# Nanobody variants against a Myroides HPt domain

The surface covered by this nanobody was largely helical, a hydrophobic patch bordered by acidic side chains. It belonged to the target, an HPt domain-containing protein from Myroides. All complexes here were modelled, and the binding outcomes were predicted from them rather than measured.

Target sequence: MALHYDLGPILQTYNDDQALVNAGLIVFVEESKDLVKKIKIGINEKNYDDVAESMNILMPSLEFLGMEQAIEEASLIEEWAKEKGKTKAVKETFKIFKERVKRARKEIQKDFSL

Starting nanobody: QVQLVESGGGLVQAGGSLRLSCAASGFTYLVMFYGWYRQAPGKQRELVAAITVIRRPNYADFVKGRFTISRGNAKNTVYLQMNSLSVEDTAVYYCATLGRPEDEPGVYLYWGQGTQVTVSS

Predicted structure:
Amino acid sequence: MALHYDLGPILQTYNDDQALVNAGLIVFVEESKDLVKKIKIGINEKNYDDVAESMNILMPSLEFLGMEQAIEEASLIEEWAKEKGKTKAVKETFKIFKERVKRARKEIQKDFSL
Amino acid sequence: QVQLVESGGGLVQAGGSLRLSCAASGFTYLVMFYGWYRQAPGKQRELVAAITVIRRPNYADFVKGRFTISRGNAKNTVYLQMNSLSVEDTAVYYCATLGRPEDEPGVYLYWGQGTQVTVSS
């Protein structure tokens, strides 16, 4: 069982459909780094729409990968954007989220040679 | 409720073209990807083309540059332009999408009802 992601539910539901799994992994590995960068810039600049849009794109990948803690952190960041919060209020949550996504990406890249 | 609406199938002569469309609704977020799959009688369903949120197309080897997948994220719509069709392309074509429905947690694969493509010689 991987430390930072869980594909168990997807594999049980879809009978080990490898094409589905590979597509989801590729989406996350290729897109997550840039999306997290956009979220960081949006937080720093209080561009709430950019934060919300980037998270809207990223969230399905977090759910596909069973990343429950990252989903909770992402939901807090989405709520912060909706309420038009202050940067200080979300900075620590984003720092934890960024590191968690990075570790998941690295683990997936190693596990699947991506 | 999730809905995939397919259109554009039909009968076409070899060498001809068809454009398939699929519109998806009922998702909380943008779908992770759209895919077109096909299934000929007695064969397994196979991937034809897929496109991600960031517009990276991927094609099966048998496509050989003849088909083009594209999408409009604002409408959750995907297209498959099929050119230079041959009898081997005859199949039911299915739209598939991977995404999170509005009314429940989780990410699921959804299929359309299929649209028949028949290529005559």

Numbering ran sequentially along each chain, without an antibody scheme. At the start, the binder's CDR1 loop lay across target V27, P60 and F64, CDR2 met target E30 and E31, and CDR3 covered target L20, E63 and F64. Each step mutated the baseline, meaning the best design so far.

## Step 1: T28Y

With T28Y, the binder was predicted to grip the target worse. T28 in CDR1 had only grazed target N56, and the variant could not be placed reliably, so the contacts did not explain the loss.

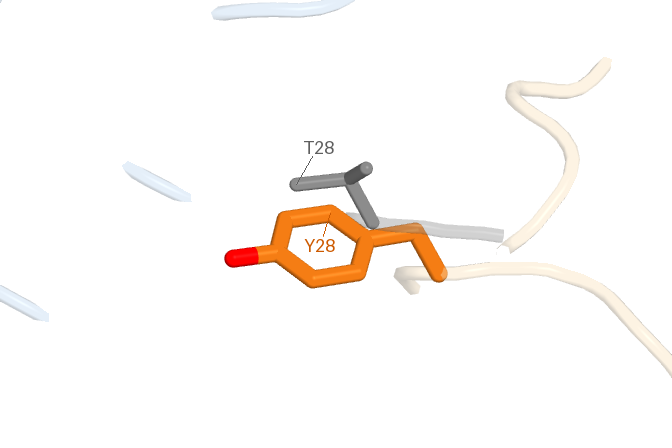
T28Y, with the old side chain gray and the new one orange; target residues, blue in other close-ups, were too distant to draw. The close-ups each come from a single predicted structure, whose polar contacts are dashed; the description keeps to bonds found in a majority of the models.

## Step 2: G106R

Our model estimated that G106R diminished binding. G106 in CDR3 had brushed target E63. Arginine might have paired with that acid, but no dependable pose emerged, perhaps because the loop needed glycine's flexibility or small size.

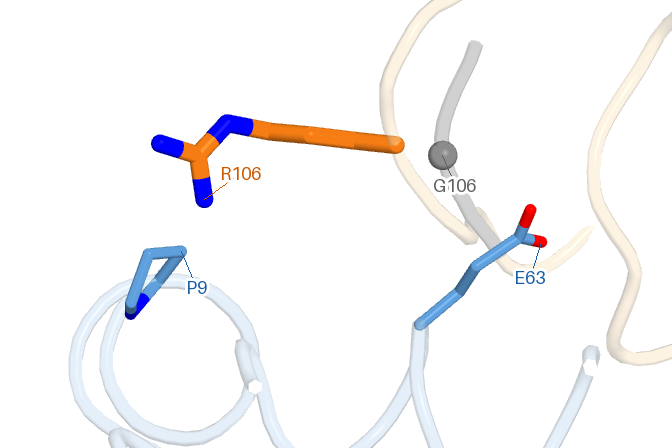
G106R with target P9 and E63.

## Step 3: F33Y and T52H

Under F33Y and T52H, predicted affinity moved downward. F33 in CDR1 had rested on target L20 and A23, while T52 in CDR2 touched target V27 and hydrogen-bonded to E31. Both replacements added bulk, but the resulting pose was uncertain and neither could be blamed alone.

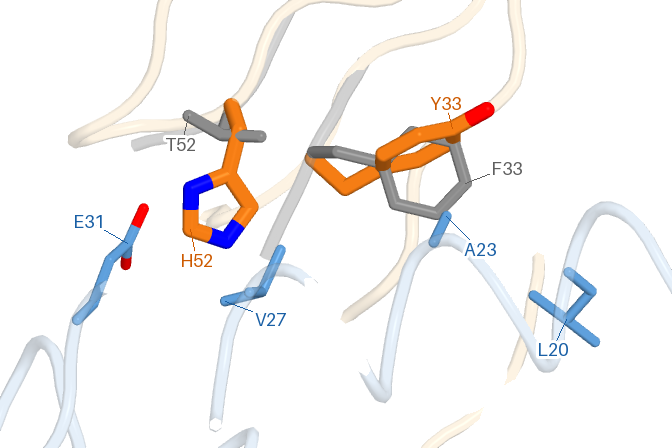
F33Y and T52H laid onto the earlier pose, with target L20, A23, V27 and E31.

## Step 4: T52R

Per the model, T52R probably impaired recognition of the target. Although its charge complemented target E31, arginine gave no convincing pose. The space threonine occupied beside target V27 may have been too tight for it.

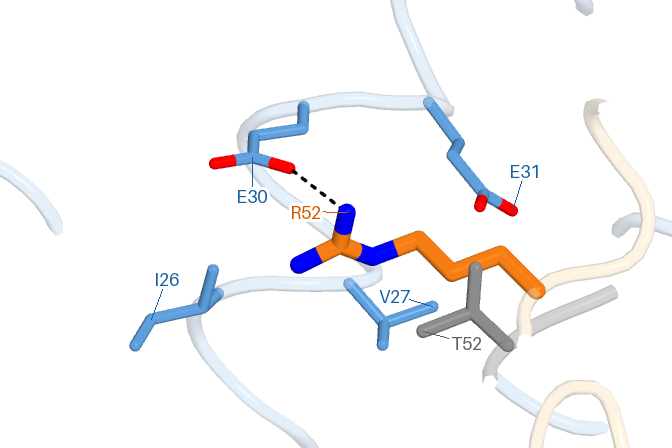
T52R with target I26, V27, E30 and E31.

## Step 5: V107N

With V107N, the modelled complex seemed more loosely bound. V107 in CDR3 had nestled against target P60, E63 and F64. The variant's placement was unresolved, but a polar amide plausibly suited those proline and phenylalanine rings less well.

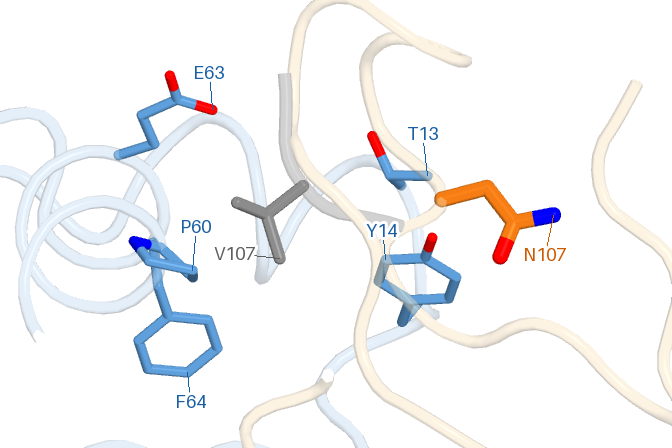
V107N laid onto the earlier pose, near target P60, E63 and F64.

## Step 6: L98Y

With L98Y, the binder was expected to hold the target less well. L98 in CDR3 had bridged target L20 and F64. Tyrosine may have crowded this nonpolar site, though no reliable pose confirmed it. The starting design remained the baseline.

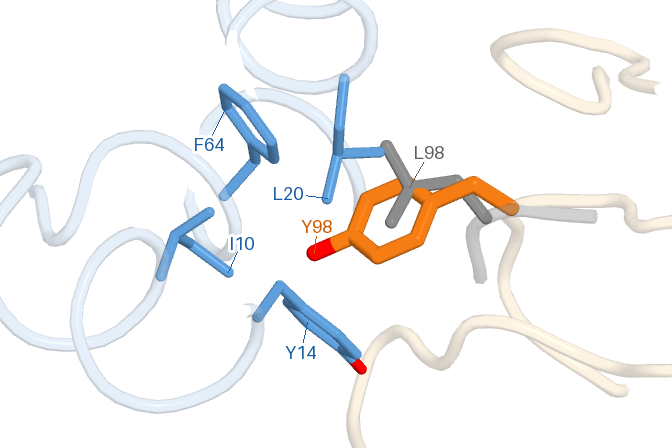
L98Y with target I10, Y14, L20 and F64.

## Step 7: I54L

Our model estimated that I54L greatly boosted binding. I54 in CDR2 had leaned on target E31. Leucine kept that contact, added a backbone hydrogen bond to E31 and reached target L35, possibly because it branches farther from the backbone.

The pose shifted too. Binder F33 gained target I26 and V27, and binder T52 settled against E31, while binder Y29 left target N56, M59 and P60. I54L was carried forward.

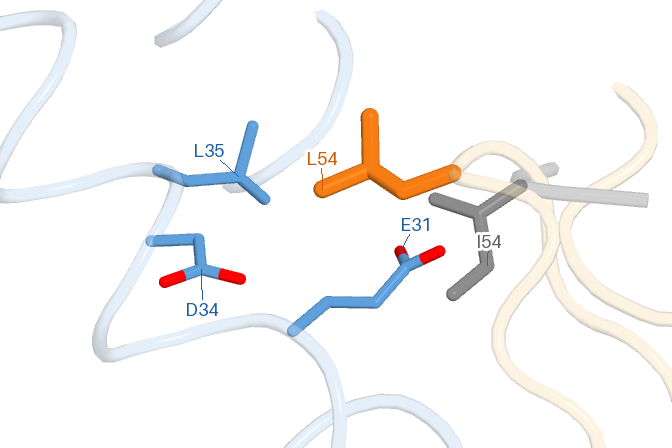
I54L with target E31, D34 and L35.

## Step 8: L30S and L109P

Under L30S and L109P, computed affinity moved sharply upward. In CDR1, L30 had by then been touching target P60, whereas serine formed backbone and side-chain hydrogen bonds to target N56. In CDR3, L109 had covered target A19 and L20, whereas proline covered D17 and L20.

The pose shifted again, restoring the three contacts of binder Y29 and dropping a few others, including binder M32 against target V27. Polar anchoring or a stiffer loop could have helped, but the mutations were not tested separately. Both joined the baseline.

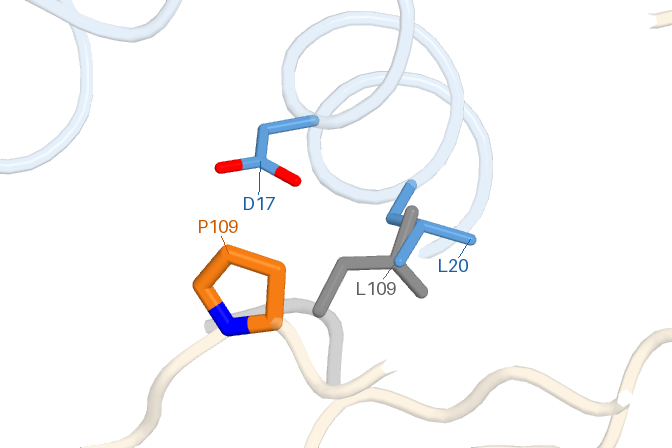
L109P with target D17 and L20, the old binder laid onto the new pose.

## Step 9: T52S

Per the model, T52S probably impaired recognition severely. Serine kept the hydrogen bond to target E31 and the contact with V27, but no longer packed against E31. Despite gains elsewhere, binder Y29 lost target M59 and P60, and binder S30 lost its backbone bond to target N56. Threonine's methyl group may have helped seat this particular baseline.

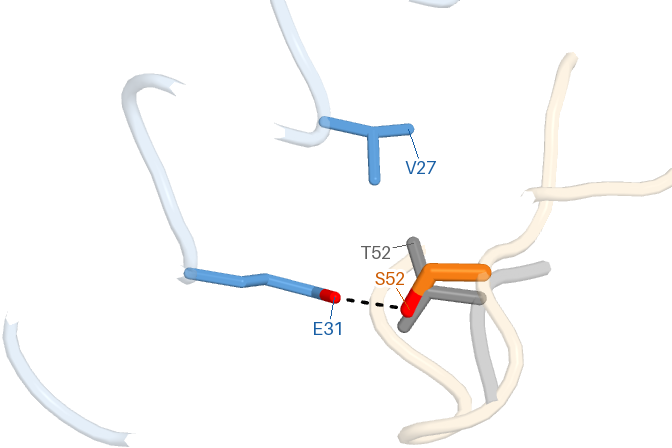
T52S with target V27 and E31.

## Step 10: P109D

With P109D, the modelled complex seemed far more loosely bound. Proline had lain against target D17 and L20. Aspartate touched target Y14 and L20 but brought a negative charge close to D17, and framework R45 of the binder lost its salt bridge to target D16. Repulsion and the loss of proline's rigidity were both plausible causes.

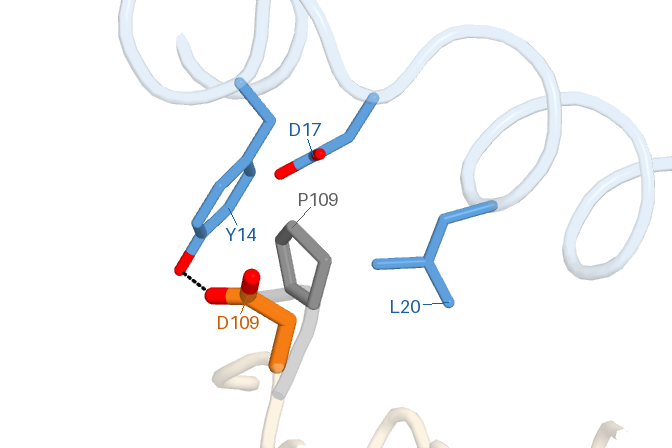
P109D with target Y14, D17 and L20.

## Step 11: L98G and R100Y

With L98G and R100Y, the predicted grip on the target was much worse. These CDR3 mutations removed the leucine touching target L20 and F64 and the arginine salt-bridged to target E63. No trustworthy pose resulted, and either loss could have been responsible.

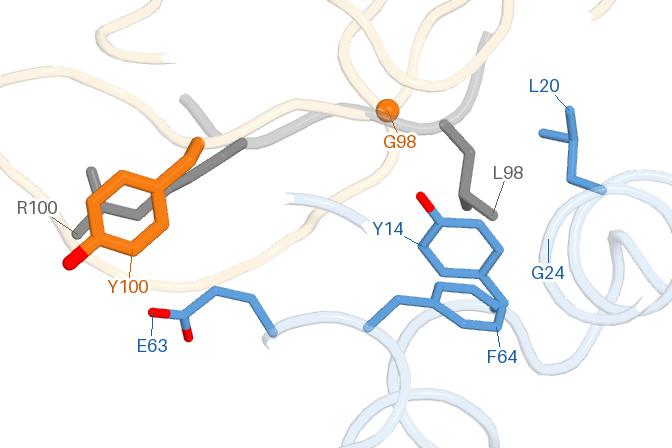
L98G and R100Y near target L20, E63 and F64.

## Step 12: V53P

Our model estimated that V53P boosted binding. Proline sat against target I57, as valine had. Elsewhere, binder S30 gained a backbone-to-backbone hydrogen bond with target N56 while losing its side-chain bond, and binder F33 reached target G24. Proline may have held CDR2 in a favorable shape. V53P entered the baseline.

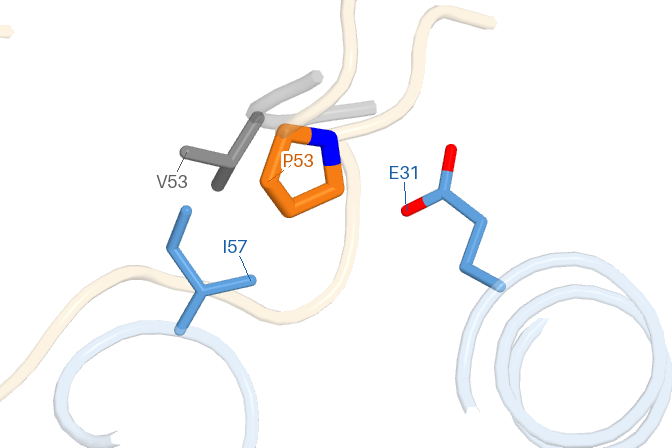
V53P with target E31 and I57.

## Step 13: T52S and R56N

Under T52S and R56N, predicted affinity hardly moved. Binder R56 in CDR2 had formed salt bridges with target E31 and D34 and a hydrogen bond to the backbone of target E30. The new asparagine and serine each simply hydrogen-bonded to E31.

The contacts did not explain why T52S was tolerated here after step 9, although both P53 and the asparagine had changed its surroundings. Neither mutation was kept.

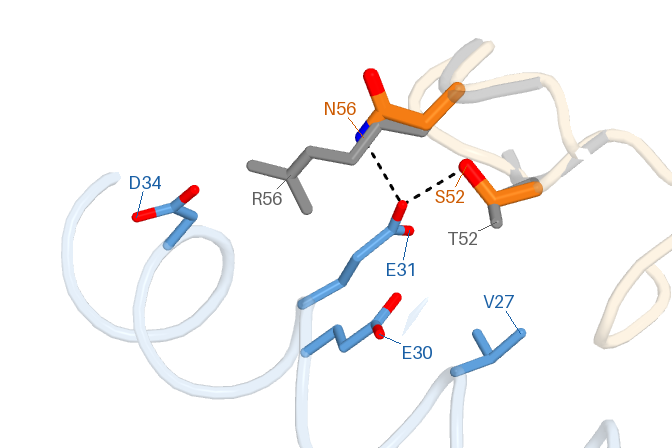
T52S and R56N with target V27, E30, E31 and D34.

## Step 14: M32E

Per the model, M32E probably weakened recognition greatly. M32 in CDR1 had fitted among target G24, P60, S61 and F64. Glutamate hydrogen-bonded to S61 and touched V27 but gave up P60 and F64, and binder Y29 lost its packing too. The new bonds likely could not repay the cost of placing a charge in a mostly nonpolar site.

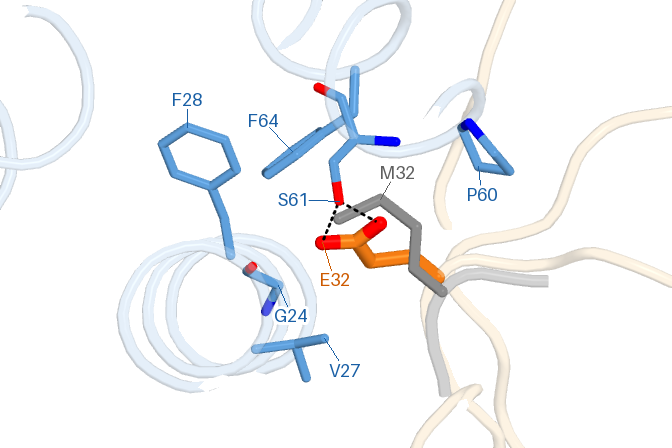
M32E among target G24, V27, P60, S61 and F64.

## Step 15: R56H and L98K

With R56H and L98K, the computed complex seemed much looser, and its geometry was uncertain. Histidine replaced the arginine paired with target E31 and D34, while lysine replaced the leucine on target L20 and F64. Burying a charge at the latter site may have been costly, but that effect was not isolated.

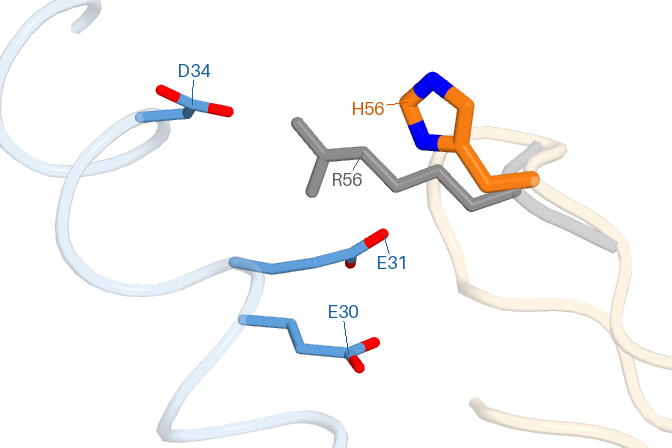
R56H laid onto the earlier pose, with target E30, E31 and D34.

## Step 16: R56K

With R56K, the binder was predicted to grip about as well as before. Lysine only skimmed target E31, losing arginine's salt bridges and hydrogen bond. This suggested that those interactions added little net benefit, as is common where water competes for charged groups. The baseline kept R56.

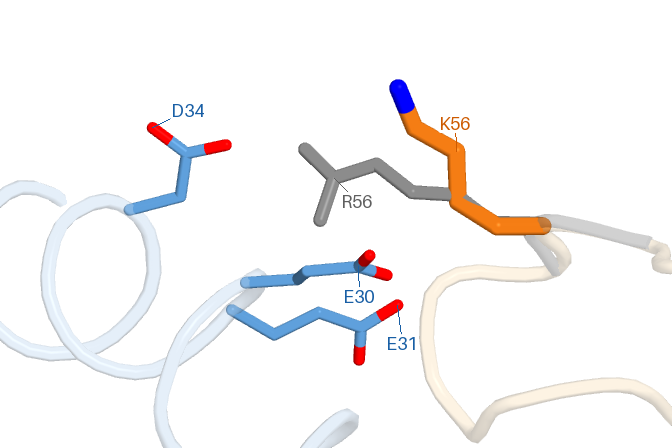
R56K with target E30, E31 and D34.

## Step 17: S30R and V107E

Our model estimated that S30R and V107E strongly diminished binding. Binder S30 had fitted against target N56 and I57, and binder V107 against target P60, E63 and F64. Arginine may have been too large, or glutamate repelled by E63. Without a credible pose or separate variants, the cause stayed open.

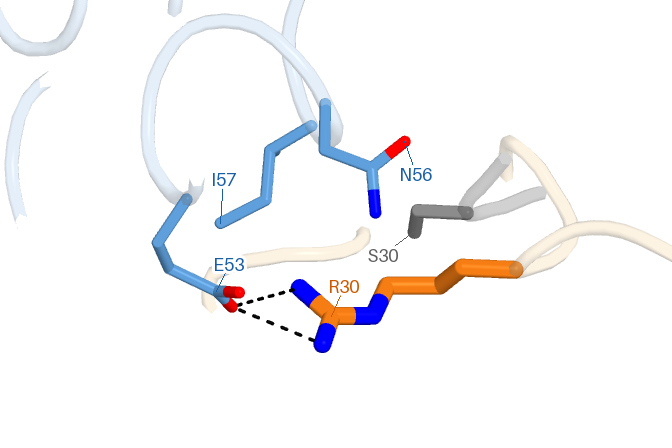
S30R with target E53, N56 and I57.

## Step 18: L98M and P109K

Under L98M and P109K, predicted affinity fell steeply. Methionine retained leucine's contacts with target L20 and F64. Lysine kept proline's contact with L20 and added a salt bridge to target D17 and a backbone hydrogen bond to target Y14.

However, binder S30 traded its backbone bond with target N56 for a side-chain one, and binder F33 and Y37 lost target G24 and L20, respectively. A cost for removing proline would fit step 10, but methionine could also have contributed. Neither mutation was kept.

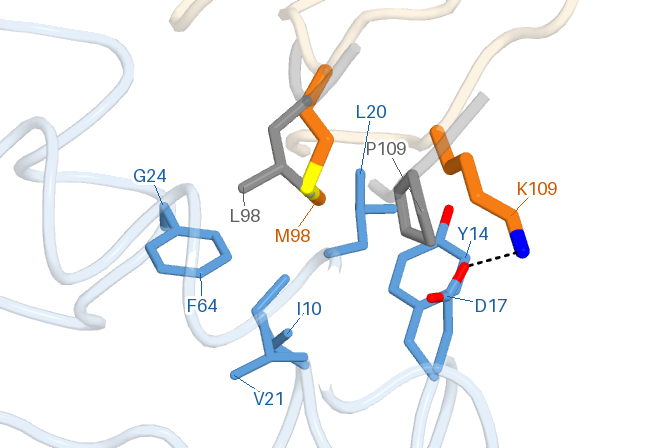
L98M and P109K near target Y14, D17, L20 and F64.

## The best design

The best design came from step 12 and carried L30S, V53P, I54L and L109P. It was predicted to bind far better than the start, with a confidently modelled interface.

Final sequence: QVQLVESGGGLVQAGGSLRLSCAASGFTYSVMFYGWYRQAPGKQRELVAAITPLRRPNYADFVKGRFTISRGNAKNTVYLQMNSLSVEDTAVYYCATLGRPEDEPGVYPYWGQGTQVTVSS

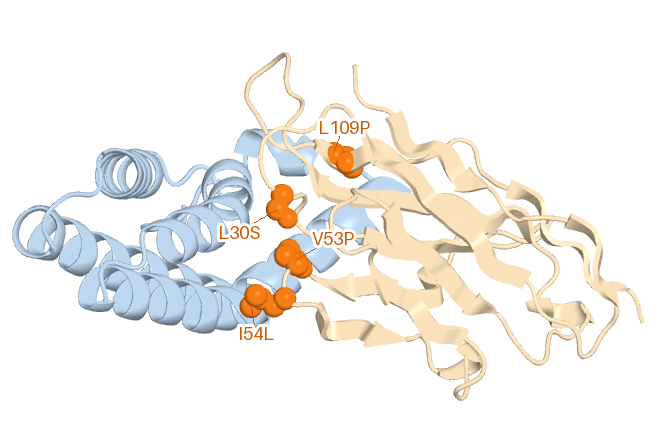
The final complex, with the target pale blue, the binder pale orange and the side chains that differed from the start as orange spheres.

## What this target wanted from a binder

The predictions favored nonpolar side chains over the central patch: binder M32 and V107 on target P60 and F64, binder F33 on target L20, A23 and V27, and binder L98 between target L20 and F64. The binder's framework extended this surface, with Y37 and W111 on target L20 and R45 paired with target D16.

Around that core, they favored leucine at binder position 54, reaching target L35, and proline at 53, against target I57. Binder S30 and P109 were favored as a pair, beside target N56 and L20, respectively. Threonine was the safest choice at binder position 52, while position 56 tolerated lysine.

They disfavored a negative charge at binder position 32 or 109, a polar amide at 107, and the bulky replacements tried at 28, 52, 98 and 106. Despite the target's acidic border, the predictions rewarded close fit more consistently than added charge.